# Design review: a nanobody against a Streptomycetaceae head-tail adaptor protein

The starting design was a nanobody that rested its CDR2 and CDR3 loops on the strands and adjoining loops of a head-tail adaptor protein from Streptomycetaceae. All structures and binding effects described here were predicted by computation, and none was measured at the bench.

Target sequence: MALFNDQIEIHRAPLVTDDYGKHRDWDNATVVWSGRGAGVPYRRTEKPDEATRETSVRRATCYLPGDVAVDSADRILFQGRAWSPEGDAWKWKLGSRQYTMLNVRTVTK

Starting nanobody: QVQLVESGGGMVQPGGSLRLSCAASGFTFSKNVIHWVRRAPGKGPEWVSTILVSETSTYYADSVKGRFTISRDNAKNTLYLQMNSLKPEDTALYYCAKSKDHFNFEVEKFEYWGQGTQVTVSS

Folding the sequences together gives this model.
Amino acid sequence: MALFNDQIEIHRAPLVTDDYGKHRDWDNATVVWSGRGAGVPYRRTEKPDEATRETSVRRATCYLPGDVAVDSADRILFQGRAWSPEGDAWKWKLGSRQYTMLNVRTVTK
Amino acid sequence: QVQLVESGGGMVQPGGSLRLSCAASGFTFSKNVIHWVRRAPGKGPEWVSTILVSETSTYYADSVKGRFTISRDNAKNTLYLQMNSLKPEDTALYYCAKSKDHFNFEVEKFEYWGQGTQVTVSS
Repeated sequence: MALFNDQIEIHRAPLVTDDYGKHRDWDNATVVWSGRGAGVPYRRTEKPDEATRETSVRRATCYLPGDVAVDSADRILFQGRAWSPEGDAWKWKLGSRQYTMLNVRTVTK
Repeated sequence: QVQLVESGGGMVQPGGSLRLSCAASGFTFSKNVIHWVRRAPGKGPEWVSTILVSETSTYYADSVKGRFTISRDNAKNTLYLQMNSLKPEDTALYYCAKSKDHFNFEVEKFEYWGQGTQVTVSS
């Protein structure tokens, strides 16, 4: 994509184990990637309940230049929102250029 | 505790410029997402701008894009809002704010606020 106009950060929290079990420690999260990319919204209306809830949940395909490693528990920040990966990232080459793409949905809590 | 103290407000004519500052303390400023929010007379809070942990990741409301620039100085624990080409509709009390967790961008989820600095744009 020639026009990558979104500022994007990927945040990763360490997984910690304590007396209450495993959880992500967002107080100690780090930015594992930042740069310009594209977030492209789309709709998903496969299920009636999701169609109703879709007014409160947004989905997008996120396009990142290069080979970006994305963890399923990462938070992706762009377009004034926090997003969670939905499914695995995939890679695409066009000539000598490589891109990382993933579907994401908004983080509600 | 967390403290956010805004300054730099004032009266300016339409087309003028102001630079707002927000002095932060009581948390690790460089690791936090910070926002500017404004409240016009008789209206609820309106999100204005956000800067992420990397200093180049910035976001703006459509009403201020191209006119306002958010920035941060992590060495001074200070957030800035450069406001150019000001319009009467920019008149508001301007706050810096943060949520408890750094990935909430909804104004309703912001837990820490300053007292605000007044910006008045009038001829």

Residues are numbered sequentially along each chain, without an antibody numbering scheme. In CDR2, binder residues L52, V53, S54 and S57 gathered around target E9, while Y59 lay against target F78, Q79 and G80. In CDR3, H102 hydrogen-bonded to target H11, and F103 and F105 covered a patch around target L77.

## CDR2 and the strand bearing target E9

The first mutation was V53Q. Binder V53 had made a backbone hydrogen bond to target E9 and packed against H11 and V31. With V53Q installed, the nanobody was predicted to be an inferior binder, and the starting design remained the running best. The variant could not be placed reliably, perhaps because a long, polar side chain suited this spot less than compact valine.

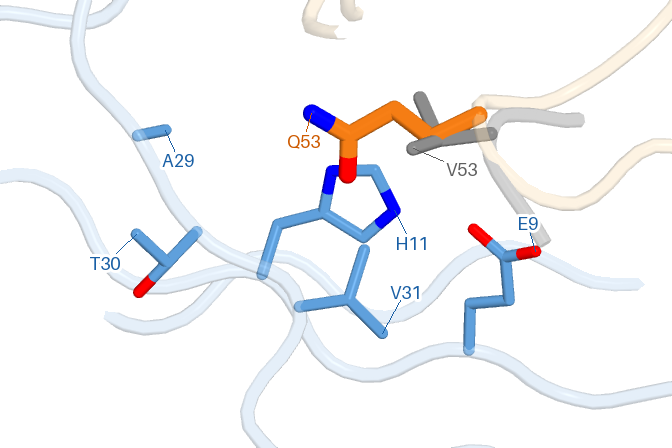
V53Q near target E9, H11 and V31, with the old side chain in gray, the new one in orange and target residues in blue. Here and below, any dashes link polar atoms that lie close in one sampled model; some don't hold up in repeat predictions, and the text doesn't count them.

T58A shortened a binder threonine that only grazed target Q7. The computed outcome for engagement of the target was essentially no change, and the mutation was not kept. Its binding geometry was uncertain, although the result fitted a small direct role for the threonine.

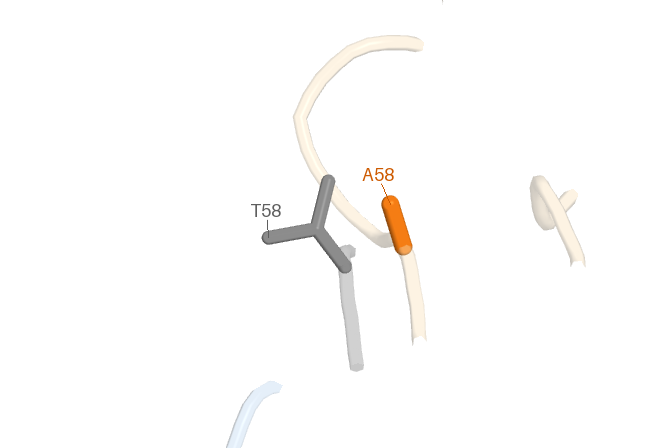
T58A, with no target residue close enough to be drawn.

V53A trimmed the binder valine that lay against target H11 and V31. For this variant, the interface was predicted to bind worse, so valine stayed. No dependable pose emerged. Together with V53Q, this suggested that the position needed valine's nonpolar bulk or branched shape.

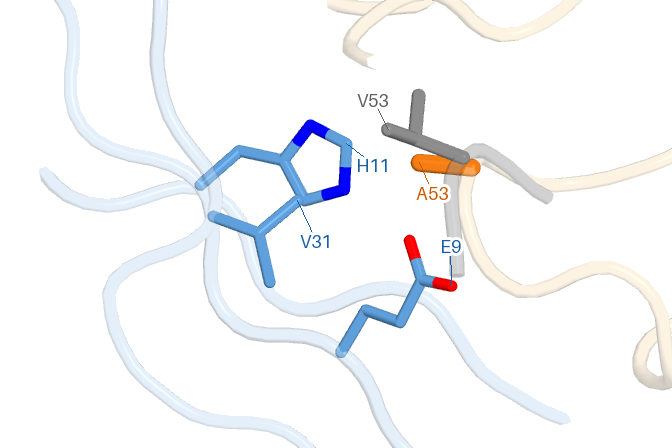
V53A beside target E9, H11 and V31.

L52V altered the binder leucine that touched target E9 and L77. Versus the running best, it was expected to bind worse and was dropped. Its placement was unresolved, but the shorter valine may have been unable to span both target residues.

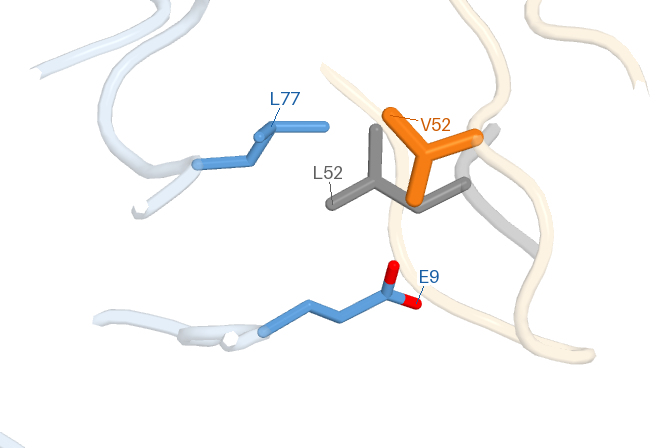
L52V with target E9 and L77.

T58Q put a longer amide where the binder threonine had brushed target Q7. The prediction for this pairing was unfavorable, and threonine was retained. There was no trustworthy pose, and the original slight contact did not explain why glutamine fared worse when alanine was tolerated.

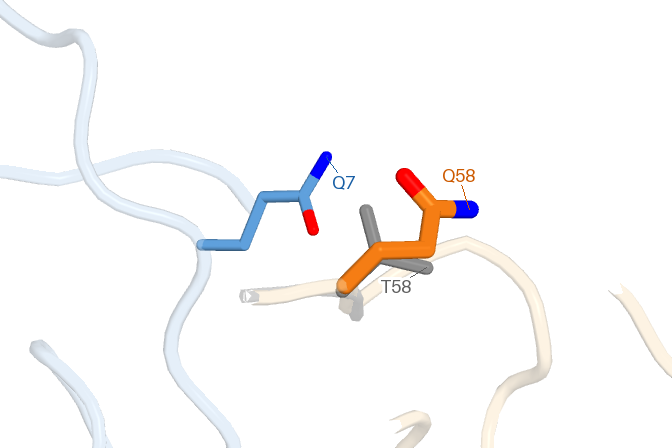
T58Q near target Q7.

S54V replaced a binder serine that packed against target E9 and hydrogen-bonded to it through both backbone and side chain. With S54V installed, the nanobody was modelled as a superior binder and became the running best. Valine gave up the side-chain bond but kept the backbone bond and the packing. Its branched shape may have steadied the backbone or filled space near target V31 and S34, outweighing the lost hydroxyl.

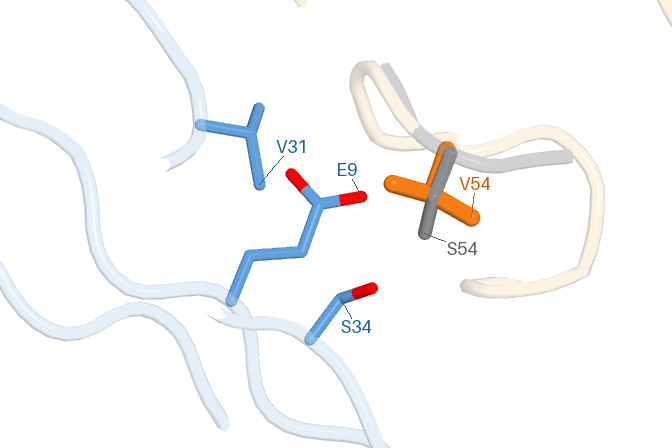
S54V among target E9, V31 and S34.

## The aromatic residues around target L77

On the S54V background, F103K exchanged a binder ring that contacted target H11, W26, R75 and L77 for lysine. The predicted outcome for engagement was a large loss, and the mutation was discarded. The complex had no reliable arrangement. Lysine probably sacrificed the broad packing surface while bringing a positive charge close to target R75.

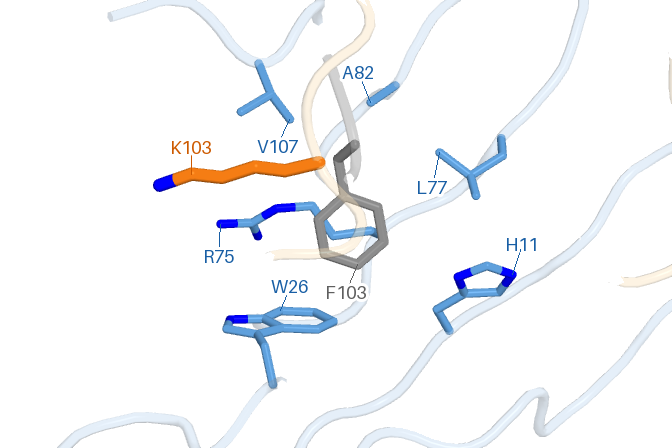
F103K amid target H11, W26, R75 and L77.

Y59W enlarged a binder tyrosine that, in the running best, hydrogen-bonded to the backbone of target Q7 and Q79 and leaned on F78 and Q79. This variant's interface was computed to bind far better, and Y59W was carried forward with S54V. Tryptophan kept the bond to the Q7 backbone, lost the one to Q79, and packed against target L77, F78 and G80. The larger ring likely buried more nonpolar surface while still offering a hydrogen-bond donor.

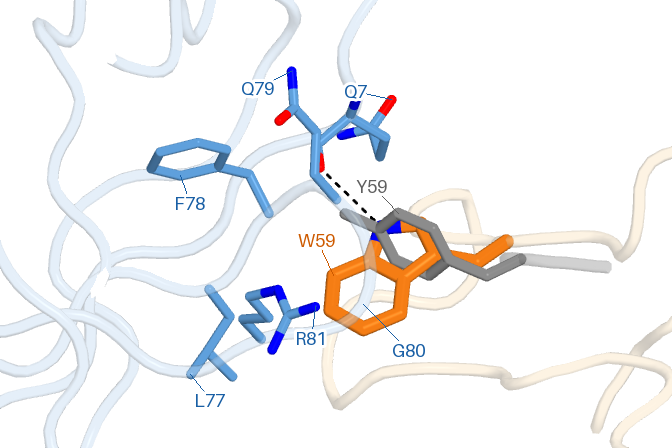
Y59W with target Q7, L77, F78, Q79 and G80.

The next variant combined F103Y and K109Y. Binder F103 had been touching target H11, W26, R75, L77 and A82, while binder K109 scarcely reached the target's own K109. Versus the running best, the pair was predicted to bind about equally well and was not adopted. Y103 kept the ring's contacts and added a hydrogen bond to target H11, and Y109 packed against target K109. Binder H102 also gained a hydrogen bond to target D27, and binder E106 a salt bridge with target R81. These polar contacts may have only repaid the cost of displacing water.

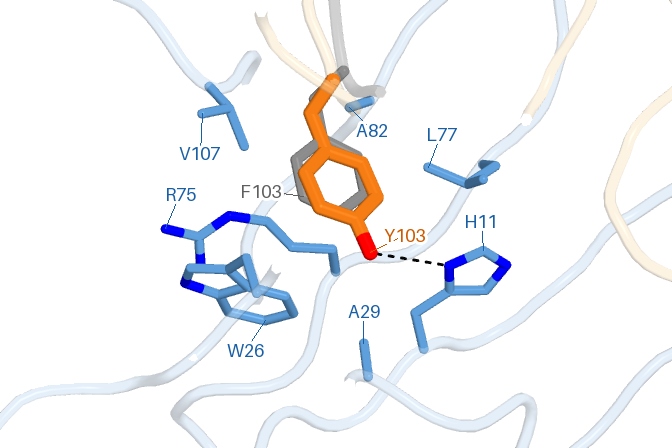
F103Y surrounded by target H11, W26, R75, L77 and A82.

## Around target Q7 and E9, and the CDR3 margins

T56D was paired with K109Y, changing binder residues that made only glancing contact with target Q7 and K109, respectively. The combination was modelled as strongly unfavorable and was set aside. No credible pose was found. Because K109Y had been tolerated alongside F103Y, suspicion fell on the aspartate, possibly repelled by target E9, but T56D was never tested alone.

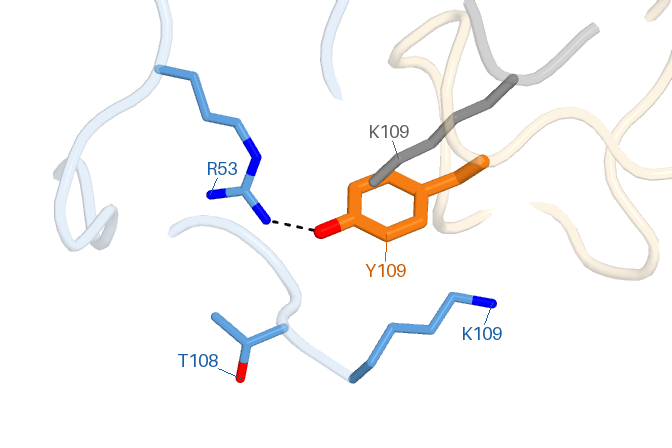
The binder's K109Y near target R53, T108 and K109.

S57N replaced a binder serine that by then hydrogen-bonded to target Q7, E9 and S34. With S57N installed, the nanobody was expected to be an inferior binder, so serine stayed. Asparagine still packed against Q7 and E9 but bonded only to E9. Binder V54 also lost its packing on target V31 and S34, and binder W59 its bond to the target Q7 backbone, suggesting that the larger residue displaced its neighbors.

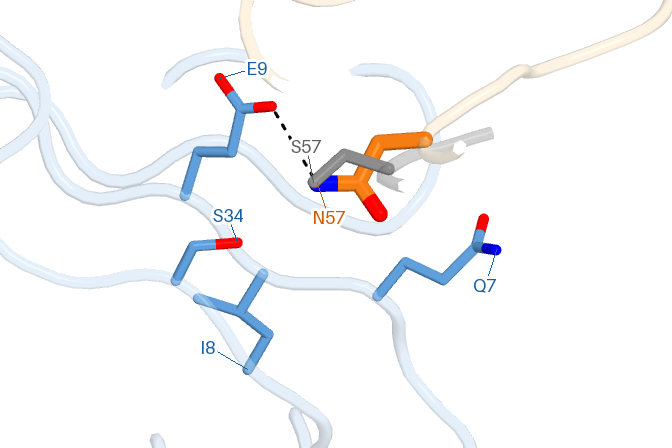
S57N beside target Q7, I8, E9 and S34.

L52T put a small, polar residue in place of the binder leucine resting on target E9 and L77. The computed outcome for engagement was a large loss, leaving the running best unchanged. The variant's position on the target was uncertain. Threonine resembles valine in shape, so its polarity may have compounded the shorter reach.

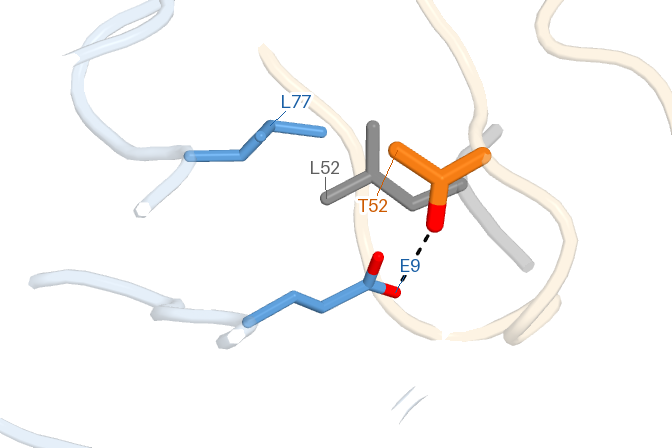
L52T with target E9 and L77.

S57N was then combined with H102Q. Binder S57 had bonded to target Q7, E9 and S34, whereas binder H102 had no persistent contact in the running best. The variant's interface was predicted to bind worse, and neither mutation was kept. N57 bonded to target E9 and S34, and Q102 just reached target H11. Binder W59 again lost its bond to the target Q7 backbone, a plausible shared cause for both S57N results.

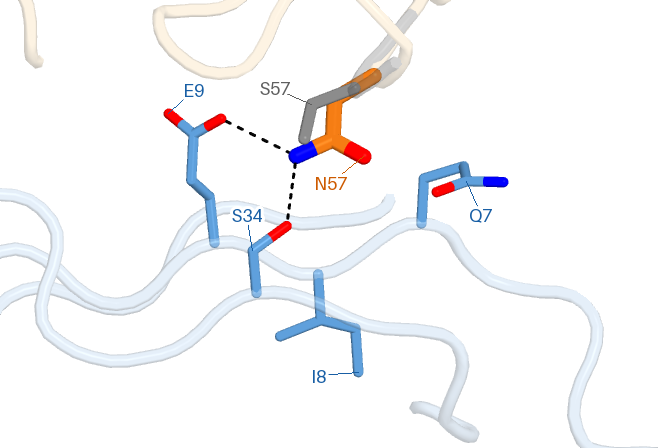
S57N, from the variant with H102Q, near target Q7, E9 and S34.

L52K introduced a charge where the binder leucine met target E9 and L77. Versus the running best, it was modelled to bind far worse and was rejected. Lysine might in principle have paired with E9, but no well-defined pose supported that. As with valine and threonine, the likely problem was the loss of leucine's particular nonpolar fit.

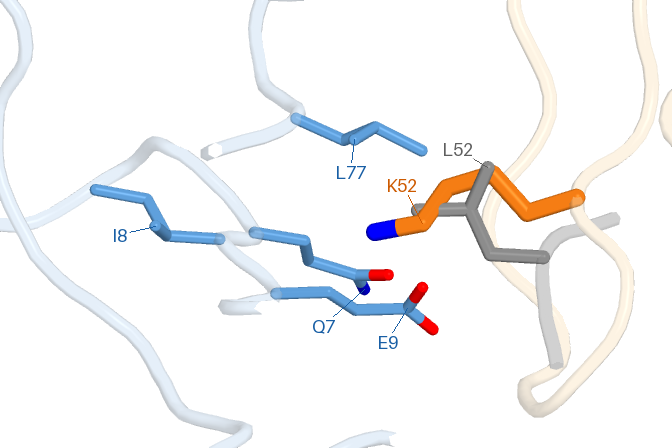
L52K near target Q7, I8, E9 and L77.

## CDR3 from position 103 to 105

N104S changed a binder asparagine that had no consistent contact with the target. The predicted effect was negligible, and the running best stood. Serine made no lasting contact either, so this side chain probably contributed little to the interface.

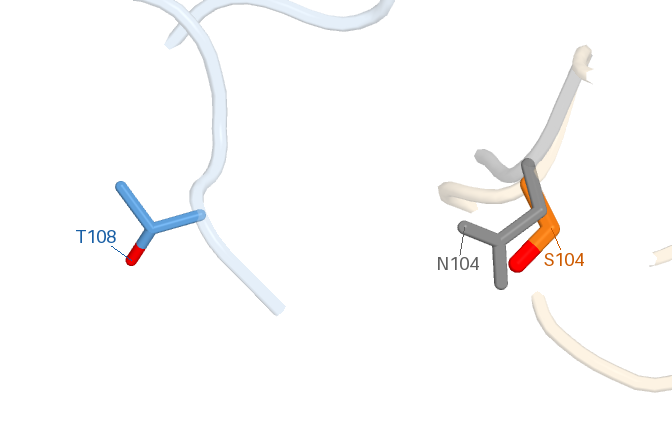
N104S with target T108.

F103Y was combined with F105L. Binder F103 had packed against target H11, W26, R75, L77 and A82, and binder F105 against target L77, G80, R81 and A82. With both installed, the nanobody was predicted to be a superior binder and became the running best. Y103 retained the packing and hydrogen-bonded to target H11, while L105 touched only target G80 and R81. Binder E106 gained a salt bridge with target R81, and binder V53 lost contact with target H11. The smaller leucine may have let the loop settle, but neither mutation was tested alone. The same hydrogen bond and salt bridge had appeared with F103Y and K109Y without a gain, so they did not explain the result by themselves.

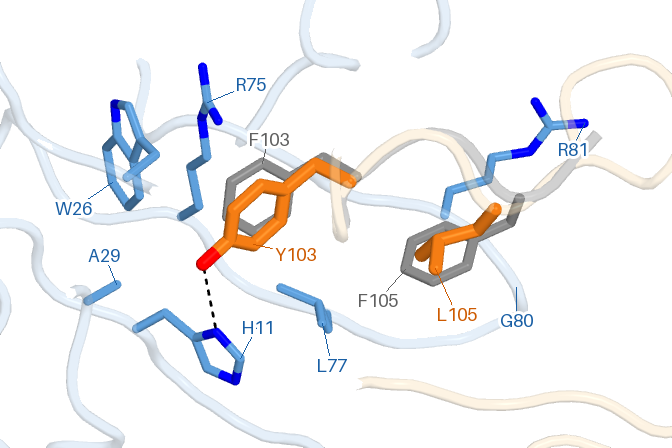
F103Y and F105L with target H11, W26, R75, L77, G80 and R81.

## The whole interface

The best design overall carried S54V, Y59W, F103Y and F105L. It was predicted to bind far better than the start, with a confidently modelled interface.

Final nanobody: QVQLVESGGGMVQPGGSLRLSCAASGFTFSKNVIHWVRRAPGKGPEWVSTILVVETSTWYADSVKGRFTISRDNAKNTLYLQMNSLKPEDTALYYCAKSKDHYNLEVEKFEYWGQGTQVTVSS

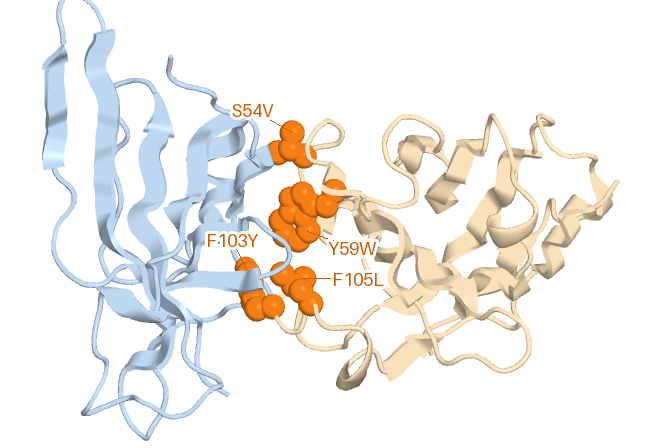
The final complex, with the target in pale blue, the binder in pale orange and side chains that differ from the start as orange spheres.

In CDR2, the predictions favored holding target E9 through backbone hydrogen bonds from binder positions 53 and 54, with valine at both, leucine at 52 and a small, hydrogen-bonding serine at 57. Tryptophan at 59, linking the target's Q7 backbone to its L77, F78 and G80 surface, gave the largest predicted gain from a single mutation. In CDR3, they favored an aromatic ring at 103 against target H11, W26, R75, L77 and A82, best as tyrosine together with leucine at 105, with binder E106 pairing with target R81.

The predictions argued against shortening or charging binder L52, replacing V53 with alanine or glutamine, and placing asparagine at 57, glutamine at 58 or lysine at 103. They also disfavored T56D combined with K109Y. Overall, well-fitted nonpolar side chains around preserved backbone hydrogen bonds appeared to matter more than additional polar contacts.